# Side-chain requirements of a minibinder against a Eubacteriales phosphoesterase

The surface covered by the binder on this Eubacteriales phosphoesterase comprised a hydrophobic patch on a helix, the loop and strand that follow it, and a rim of charged side chains. The binder, a 92-residue miniprotein, faced this surface with its second and fourth helices.

Target sequence: MRLLVLSDSHGKSERLEEIIRKETDALHIFFLGDLVRDIENLVFLFPDRTFHIVAGNCDYFAAEKSIDTVKLAGKKILFTHGHNFRVKYGSAEYLESFARQNGCDIALYGHTHIPDIDIRGGIFLVNPGSVGHSRSGPETYAVIDITGDKIIPKTIKI

Starting binder sequence: SKAEKELKKLMKKFKKDPKKVTKKEFARFLRLGVLVAKKNEKMGKEVIAVLKAVVKKNPAQKKRLKRYLKNNKKYIYRQNAKFLFDMEKLVQ

Nothing here was measured: the structures were predicted, and every binding outcome was inferred from them. In each round, a script made one change to the parent sequence, meaning the best design up to that point, and the variant was compared with that parent.

## 1. R78Y

The binder's R78, on helix 4, formed a salt bridge with target D68 and lay against the similarly charged K65. With R78Y applied, binding was expected to weaken, and the parent sequence was kept. The variant could not be placed reliably on the target. Losing the salt bridge probably cost more than was gained by relieving the repulsion.

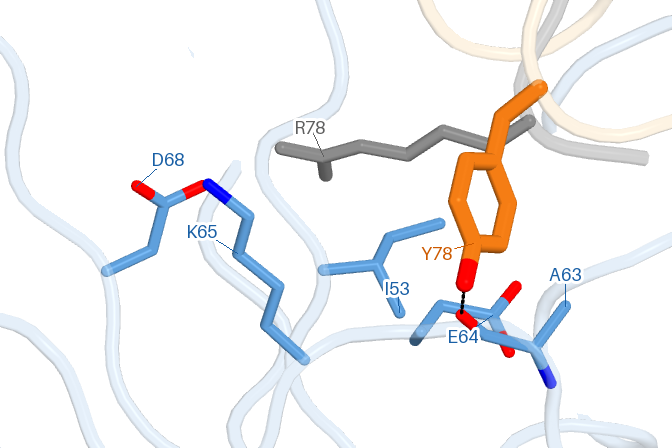
R78Y, with the old side chain in gray, the new one in orange, and target I53, A63, E64, K65 and D68 in blue. Only one of the repeated predictions is pictured each time, with dashes for its possible hydrogen bonds; a bond that most other predictions lack is treated as absent in the text.

## 2. R67H

Also on helix 4, R67 rested on target P47 and paired with D48. The R67H change seemed to hurt predicted binding severely and was discarded. No dependable binding mode emerged. Histidine, shorter and mostly neutral, was presumably unable to maintain the ion pair.

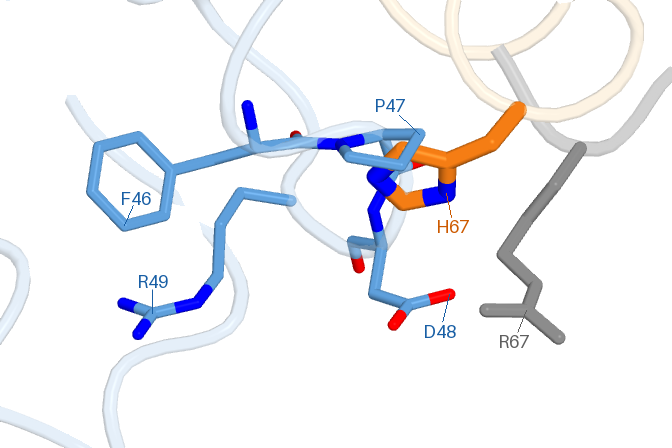
R67H, overlaid on the parent's pose, near target P47 and D48.

## 3. K24R

On helix 2, K24 only grazed target E17 and L45. In the computational screen, K24R was predicted to strengthen binding, and it entered the parent sequence. Arginine formed a salt bridge with E17 and packed against L45, despite the nearby positive charge of target R21. Its longer reach and broad guanidinium group likely made both contacts possible.

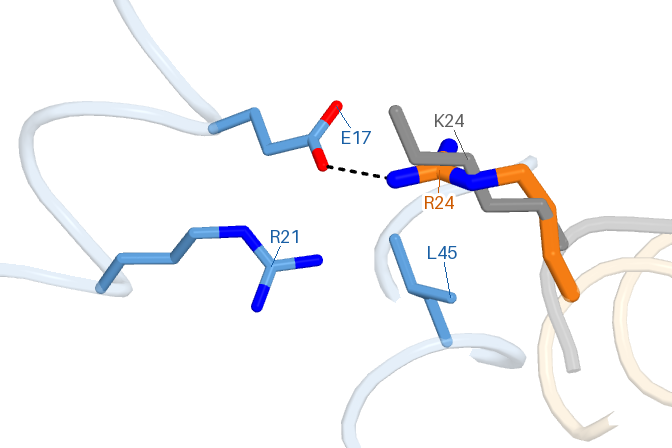
K24R beside target E17, R21 and L45.

## 4. N71Q

The binder's N71 hydrogen-bonded to the backbone of target P47 and made a backbone hydrogen bond with T50. The N71Q variant, set against the parent sequence, was modelled as a far weaker binder and was dropped. Its position on the target was uncertain. Glutamine retains the amide, so the extra methylene may have carried that group beyond its partner.

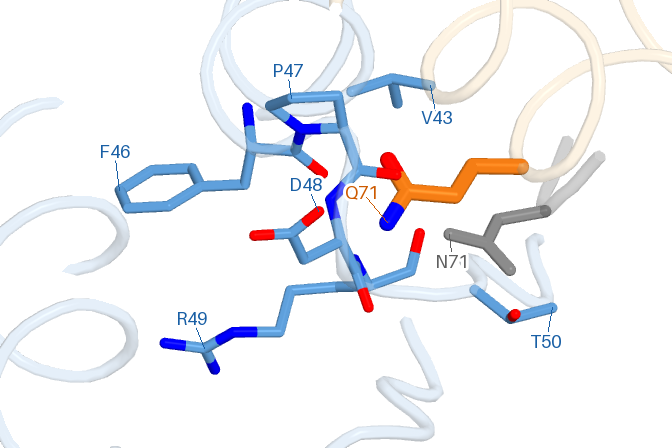
N71Q, overlaid on the parent's pose, near target P47 and T50.

## 5. N72T

The binder's N72 touched target V43 and hydrogen-bonded to the backbone of R49 and F51. Once N72T was applied, binding was expected to weaken sharply, so asparagine stayed. The prediction gave no trustworthy arrangement of the complex. An amide can donate and accept hydrogen bonds through separate atoms, a geometry that threonine probably could not reproduce.

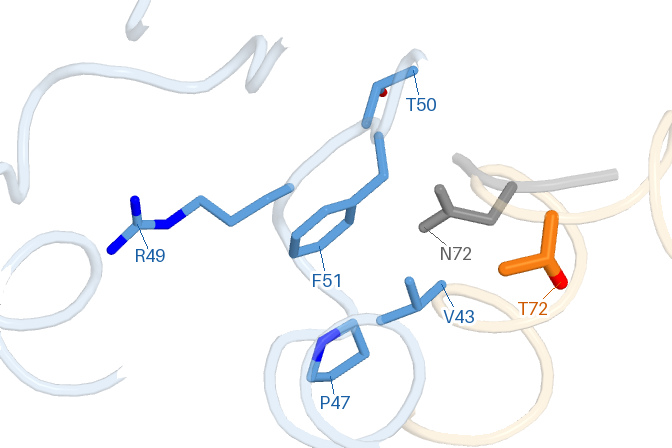
N72T, overlaid on the parent's pose, near target V43, R49 and F51.

## 6. R31H

On helix 2, R31 lay against target E40, N41 and F44, forming a salt bridge with E40. The R31H change appeared to help predicted binding and was carried forward. Histidine kept the packing and exchanged the salt bridge for hydrogen bonds to E40 and N41. A compact polar ring may have suited this edge of the hydrophobic patch, at least in this parent.

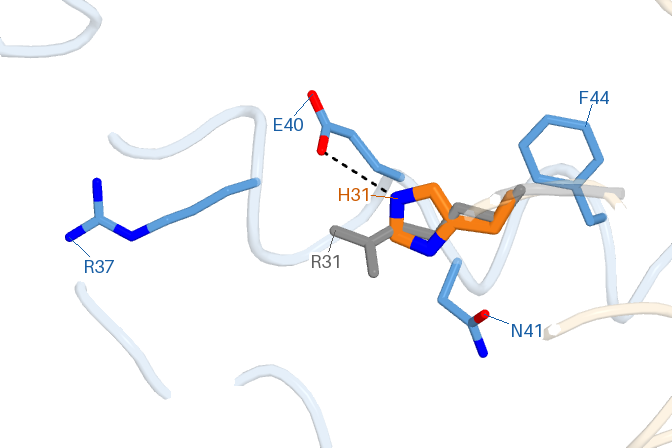
R31H beside target E40, N41 and F44.

## 7. N72V

N72V replaced the binder amide that bonded to the backbone of target R49 and F51, next to V43. The screen predicted much weaker binding, and the change was rejected. Valine packed on target V43 and F44 but lost those hydrogen bonds. Other contacts shifted too: binder Y75 gained target E40, while binder V34 left F44 and N71 lost its bond to T50. As with threonine, a β-branched side chain seemed a poor substitute for the amide.

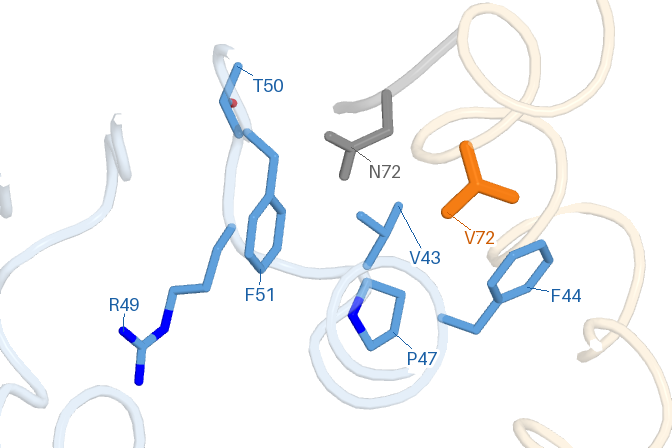
N72V among target V43, F44, R49 and F51.

## 8. N71D

N71D put a carboxylate at the binder position that bonded to target P47 and T50. Relative to the parent sequence, the variant was a much weaker predicted binder and was set aside. It found no well-defined placement. Aspartate matches asparagine in size, but its side chain cannot donate a hydrogen bond to a backbone carbonyl, and target D48 may have repelled it. Together with N71Q, this suggested that both length and chemistry mattered.

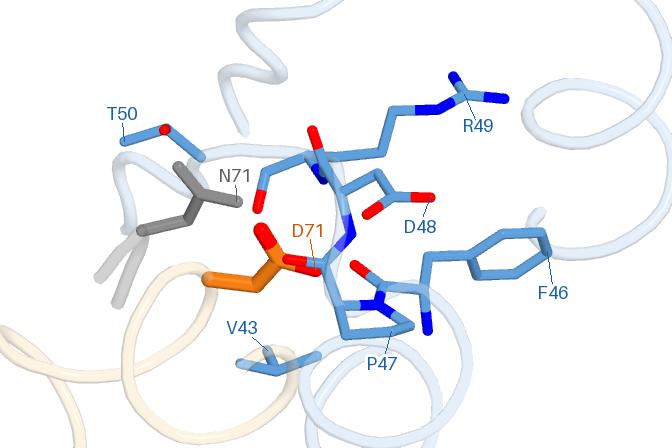
N71D, overlaid on the parent's pose, near target P47, D48 and T50.

## 9. R24Q

The binder's R24 paired with target E17 and leaned on L45, close to R21. With R24Q in place, binding was expected to fall steeply, and arginine was retained. The complex could not be modelled with confidence. A neutral side chain would avoid repulsion from R21, but the salt bridge was apparently worth more.

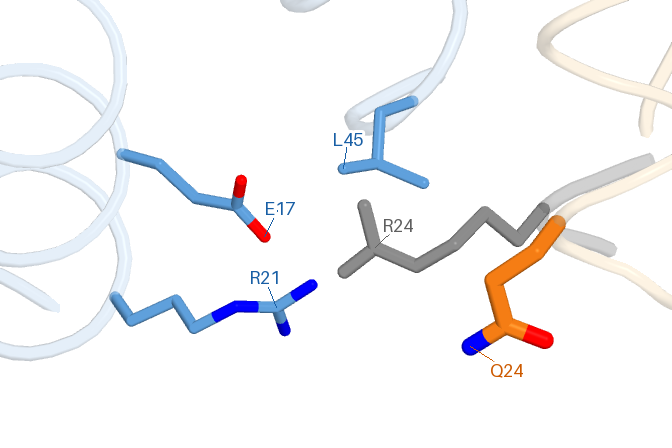
R24Q, overlaid on the parent's pose, near target E17, R21 and L45.

## 10. R64K

On helix 4, R64 packed against target P47. The R64K change seemed to hurt modelled binding and was not adopted. Lysine made no persistent contact with the target, and binder N71 lost its backbone hydrogen bond to T50. Positive charge alone thus appeared insufficient, perhaps because lysine lacks the flat group that arginine can lay against proline.

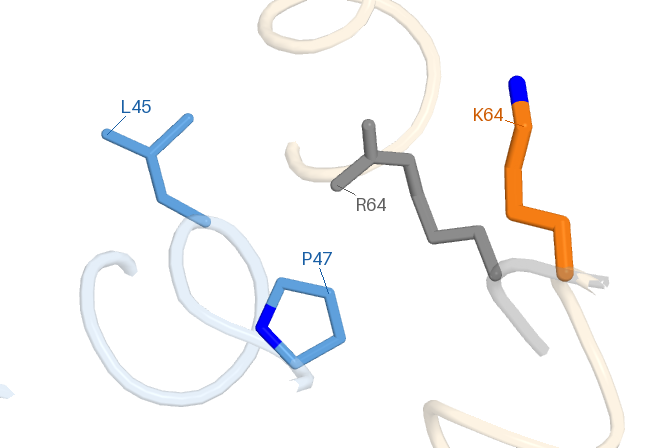
R64K beside target L45 and P47.

## 11. R24S

R24S shortened the binder side chain that reached target E17 and L45. In the screen, it was predicted to weaken binding greatly, and the parent sequence stood. No reliable docking geometry was obtained. Serine was probably too short for either contact, and the comparison with lysine and glutamine suggested that this site favored arginine's combination of charge and reach.

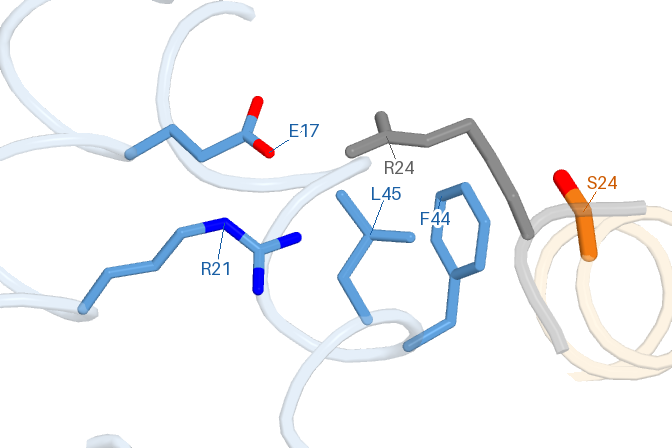
R24S with target E17, R21, F44 and L45.

## 12. R64Y

R64Y placed an aromatic ring where the binder's arginine had met target P47. Compared with the parent sequence, the variant was a weaker binder in the predictions and was not kept. Tyrosine nevertheless preserved the P47 contact and hydrogen-bonded to the backbone of target F44 and L45. These contacts did not explain the decline.

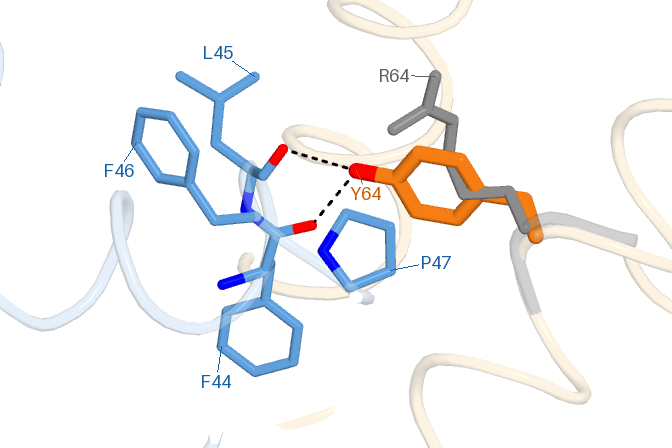
R64Y beside target F44, L45 and P47.

## 13. Y68L

The binder's Y68, on helix 4, covered target V43, F44 and P47. When Y68L was applied, binding was expected to strengthen greatly, and the variant became the parent sequence. Leucine packed on V43 and F44 and no longer reached P47. A smaller aliphatic side chain may have fitted the patch more comfortably, with no hydroxyl to accommodate, although the contacts alone did not account for so large a gain.

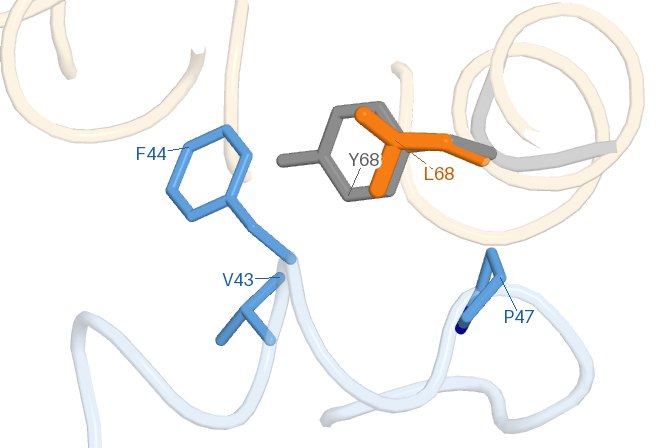
Y68L against target V43, F44 and P47.

## 14. R64W

In the new parent, binder R64 touched target P47 and hydrogen-bonded to the backbone of L45. The R64W change seemed to do little to predicted binding, so arginine remained. Tryptophan bonded to the backbone of target F44 and lay against L45 and P47. Its indole may have offered comparable contacts, though tyrosine had made similar ones and fared worse in an earlier parent.

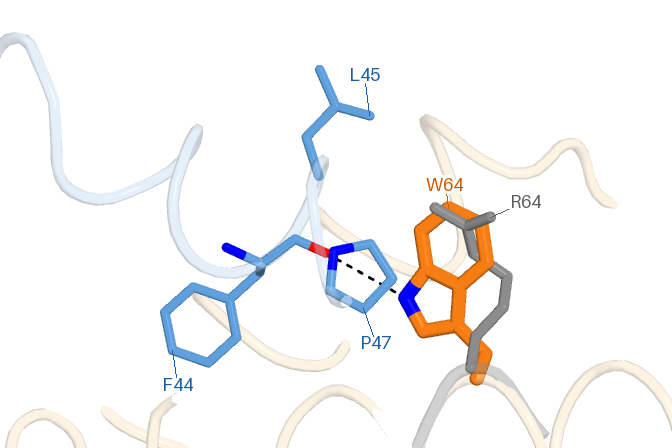
R64W beside target F44, L45 and P47.

## 15. A27E

On helix 2, A27 sat against target F44 and L45. The screen predicted that A27E would weaken binding substantially, and it was discarded. Glutamate lay on L45 and P47, near the like charge of target D48. Binder R24 lost its contacts with E17 and L45, and H31 lost its hydrogen bond to target N41. The larger, charged side chain had probably displaced the helix from a close hydrophobic fit.

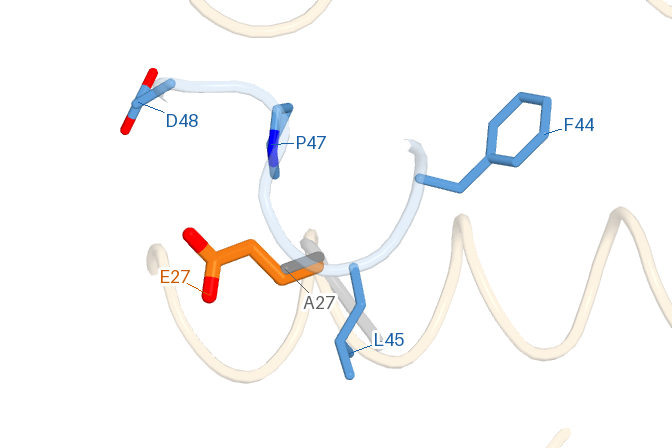
A27E, with the parent binder overlaid on the new pose, near target F44, L45, P47 and D48.

## 16. L68M

The binder's L68 rested on target V43 and F44. The L68M variant, set against the parent sequence, was computed to be a roughly equivalent binder, and leucine was kept. Methionine contacted F44 and P47, trading one hydrophobic neighbor for another. Touching P47 therefore seemed harmless in itself, which pointed to bulk or polarity as tyrosine's likelier drawback.

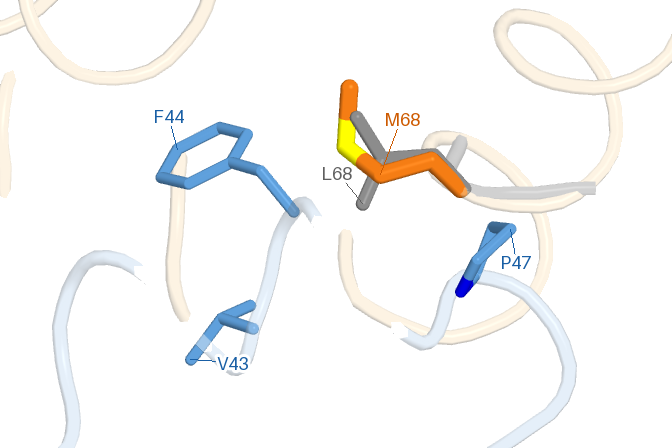
L68M against target V43, F44 and P47.

## 17. H31R

The binder's H31 packed against target E40, N41 and F44 and hydrogen-bonded to N41. With the reversion H31R applied, binding was expected to persist about unchanged, and histidine stayed. Arginine kept the packing and restored the E40 salt bridge in place of the N41 bond. Histidine's earlier advantage may have depended on its context, since Y68L had been adopted in between.

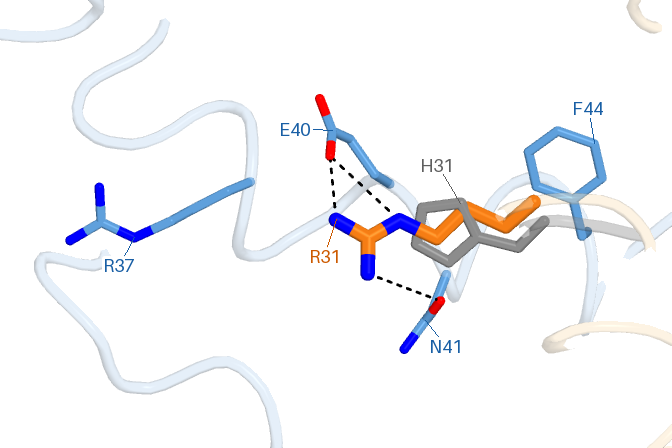
H31R beside target E40, N41 and F44.

## The resulting design and the preferences of the target

The best design carried K24R, R31H and Y68L. It was predicted to bind far better than the starting sequence, and its interface was modelled with confidence.

Final binder sequence: SKAEKELKKLMKKFKKDPKKVTKREFARFLHLGVLVAKKNEKMGKEVIAVLKAVVKKNPAQKKRLKRLLKNNKKYIYRQNAKFLFDMEKLVQ

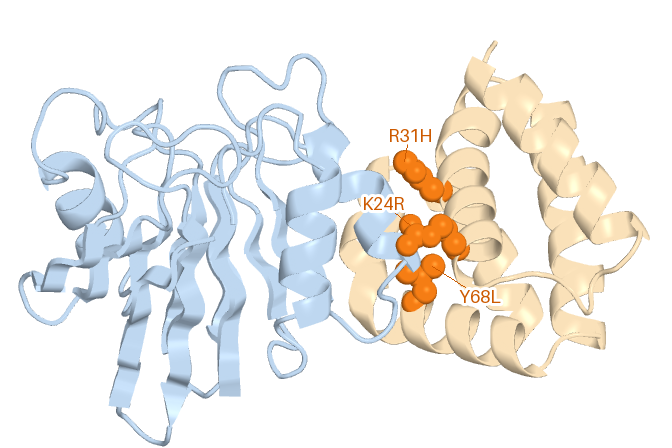
The final complex, with the target in pale blue, the binder in pale orange, and side chains that differ from the start as orange spheres.

The predictions favored a close hydrophobic fit around target V43, F44 and L45, supplied by binder A27, L30, V34, L68, Y75 and I76. Position 68 did best with leucine or methionine, and position 27 with alanine rather than glutamate. Beside this core, the binder's N71 and N72 bonded to the target backbone, and every substitution tried at either was strongly disfavored.

At the rim, the predictions favored arginine at binder positions 24, 67 and 78, paired respectively with target E17, D48 and D68. In the final background, binder position 31 accepted histidine or arginine, and position 64 accepted arginine or tryptophan, whereas lysine and tyrosine at 64 had earlier done worse. Binder K74 and Q79 also contacted target D68 and E64, respectively, but like binder L30, V34, Y75 and I76 they were never varied, so their importance remained untested.

On this computed evidence, a designer should avoid replacing the three salt-bridging arginines, even where a like charge lies nearby, altering either backbone-binding asparagine, or crowding the hydrophobic patch with glutamate at 27 or tyrosine at 68.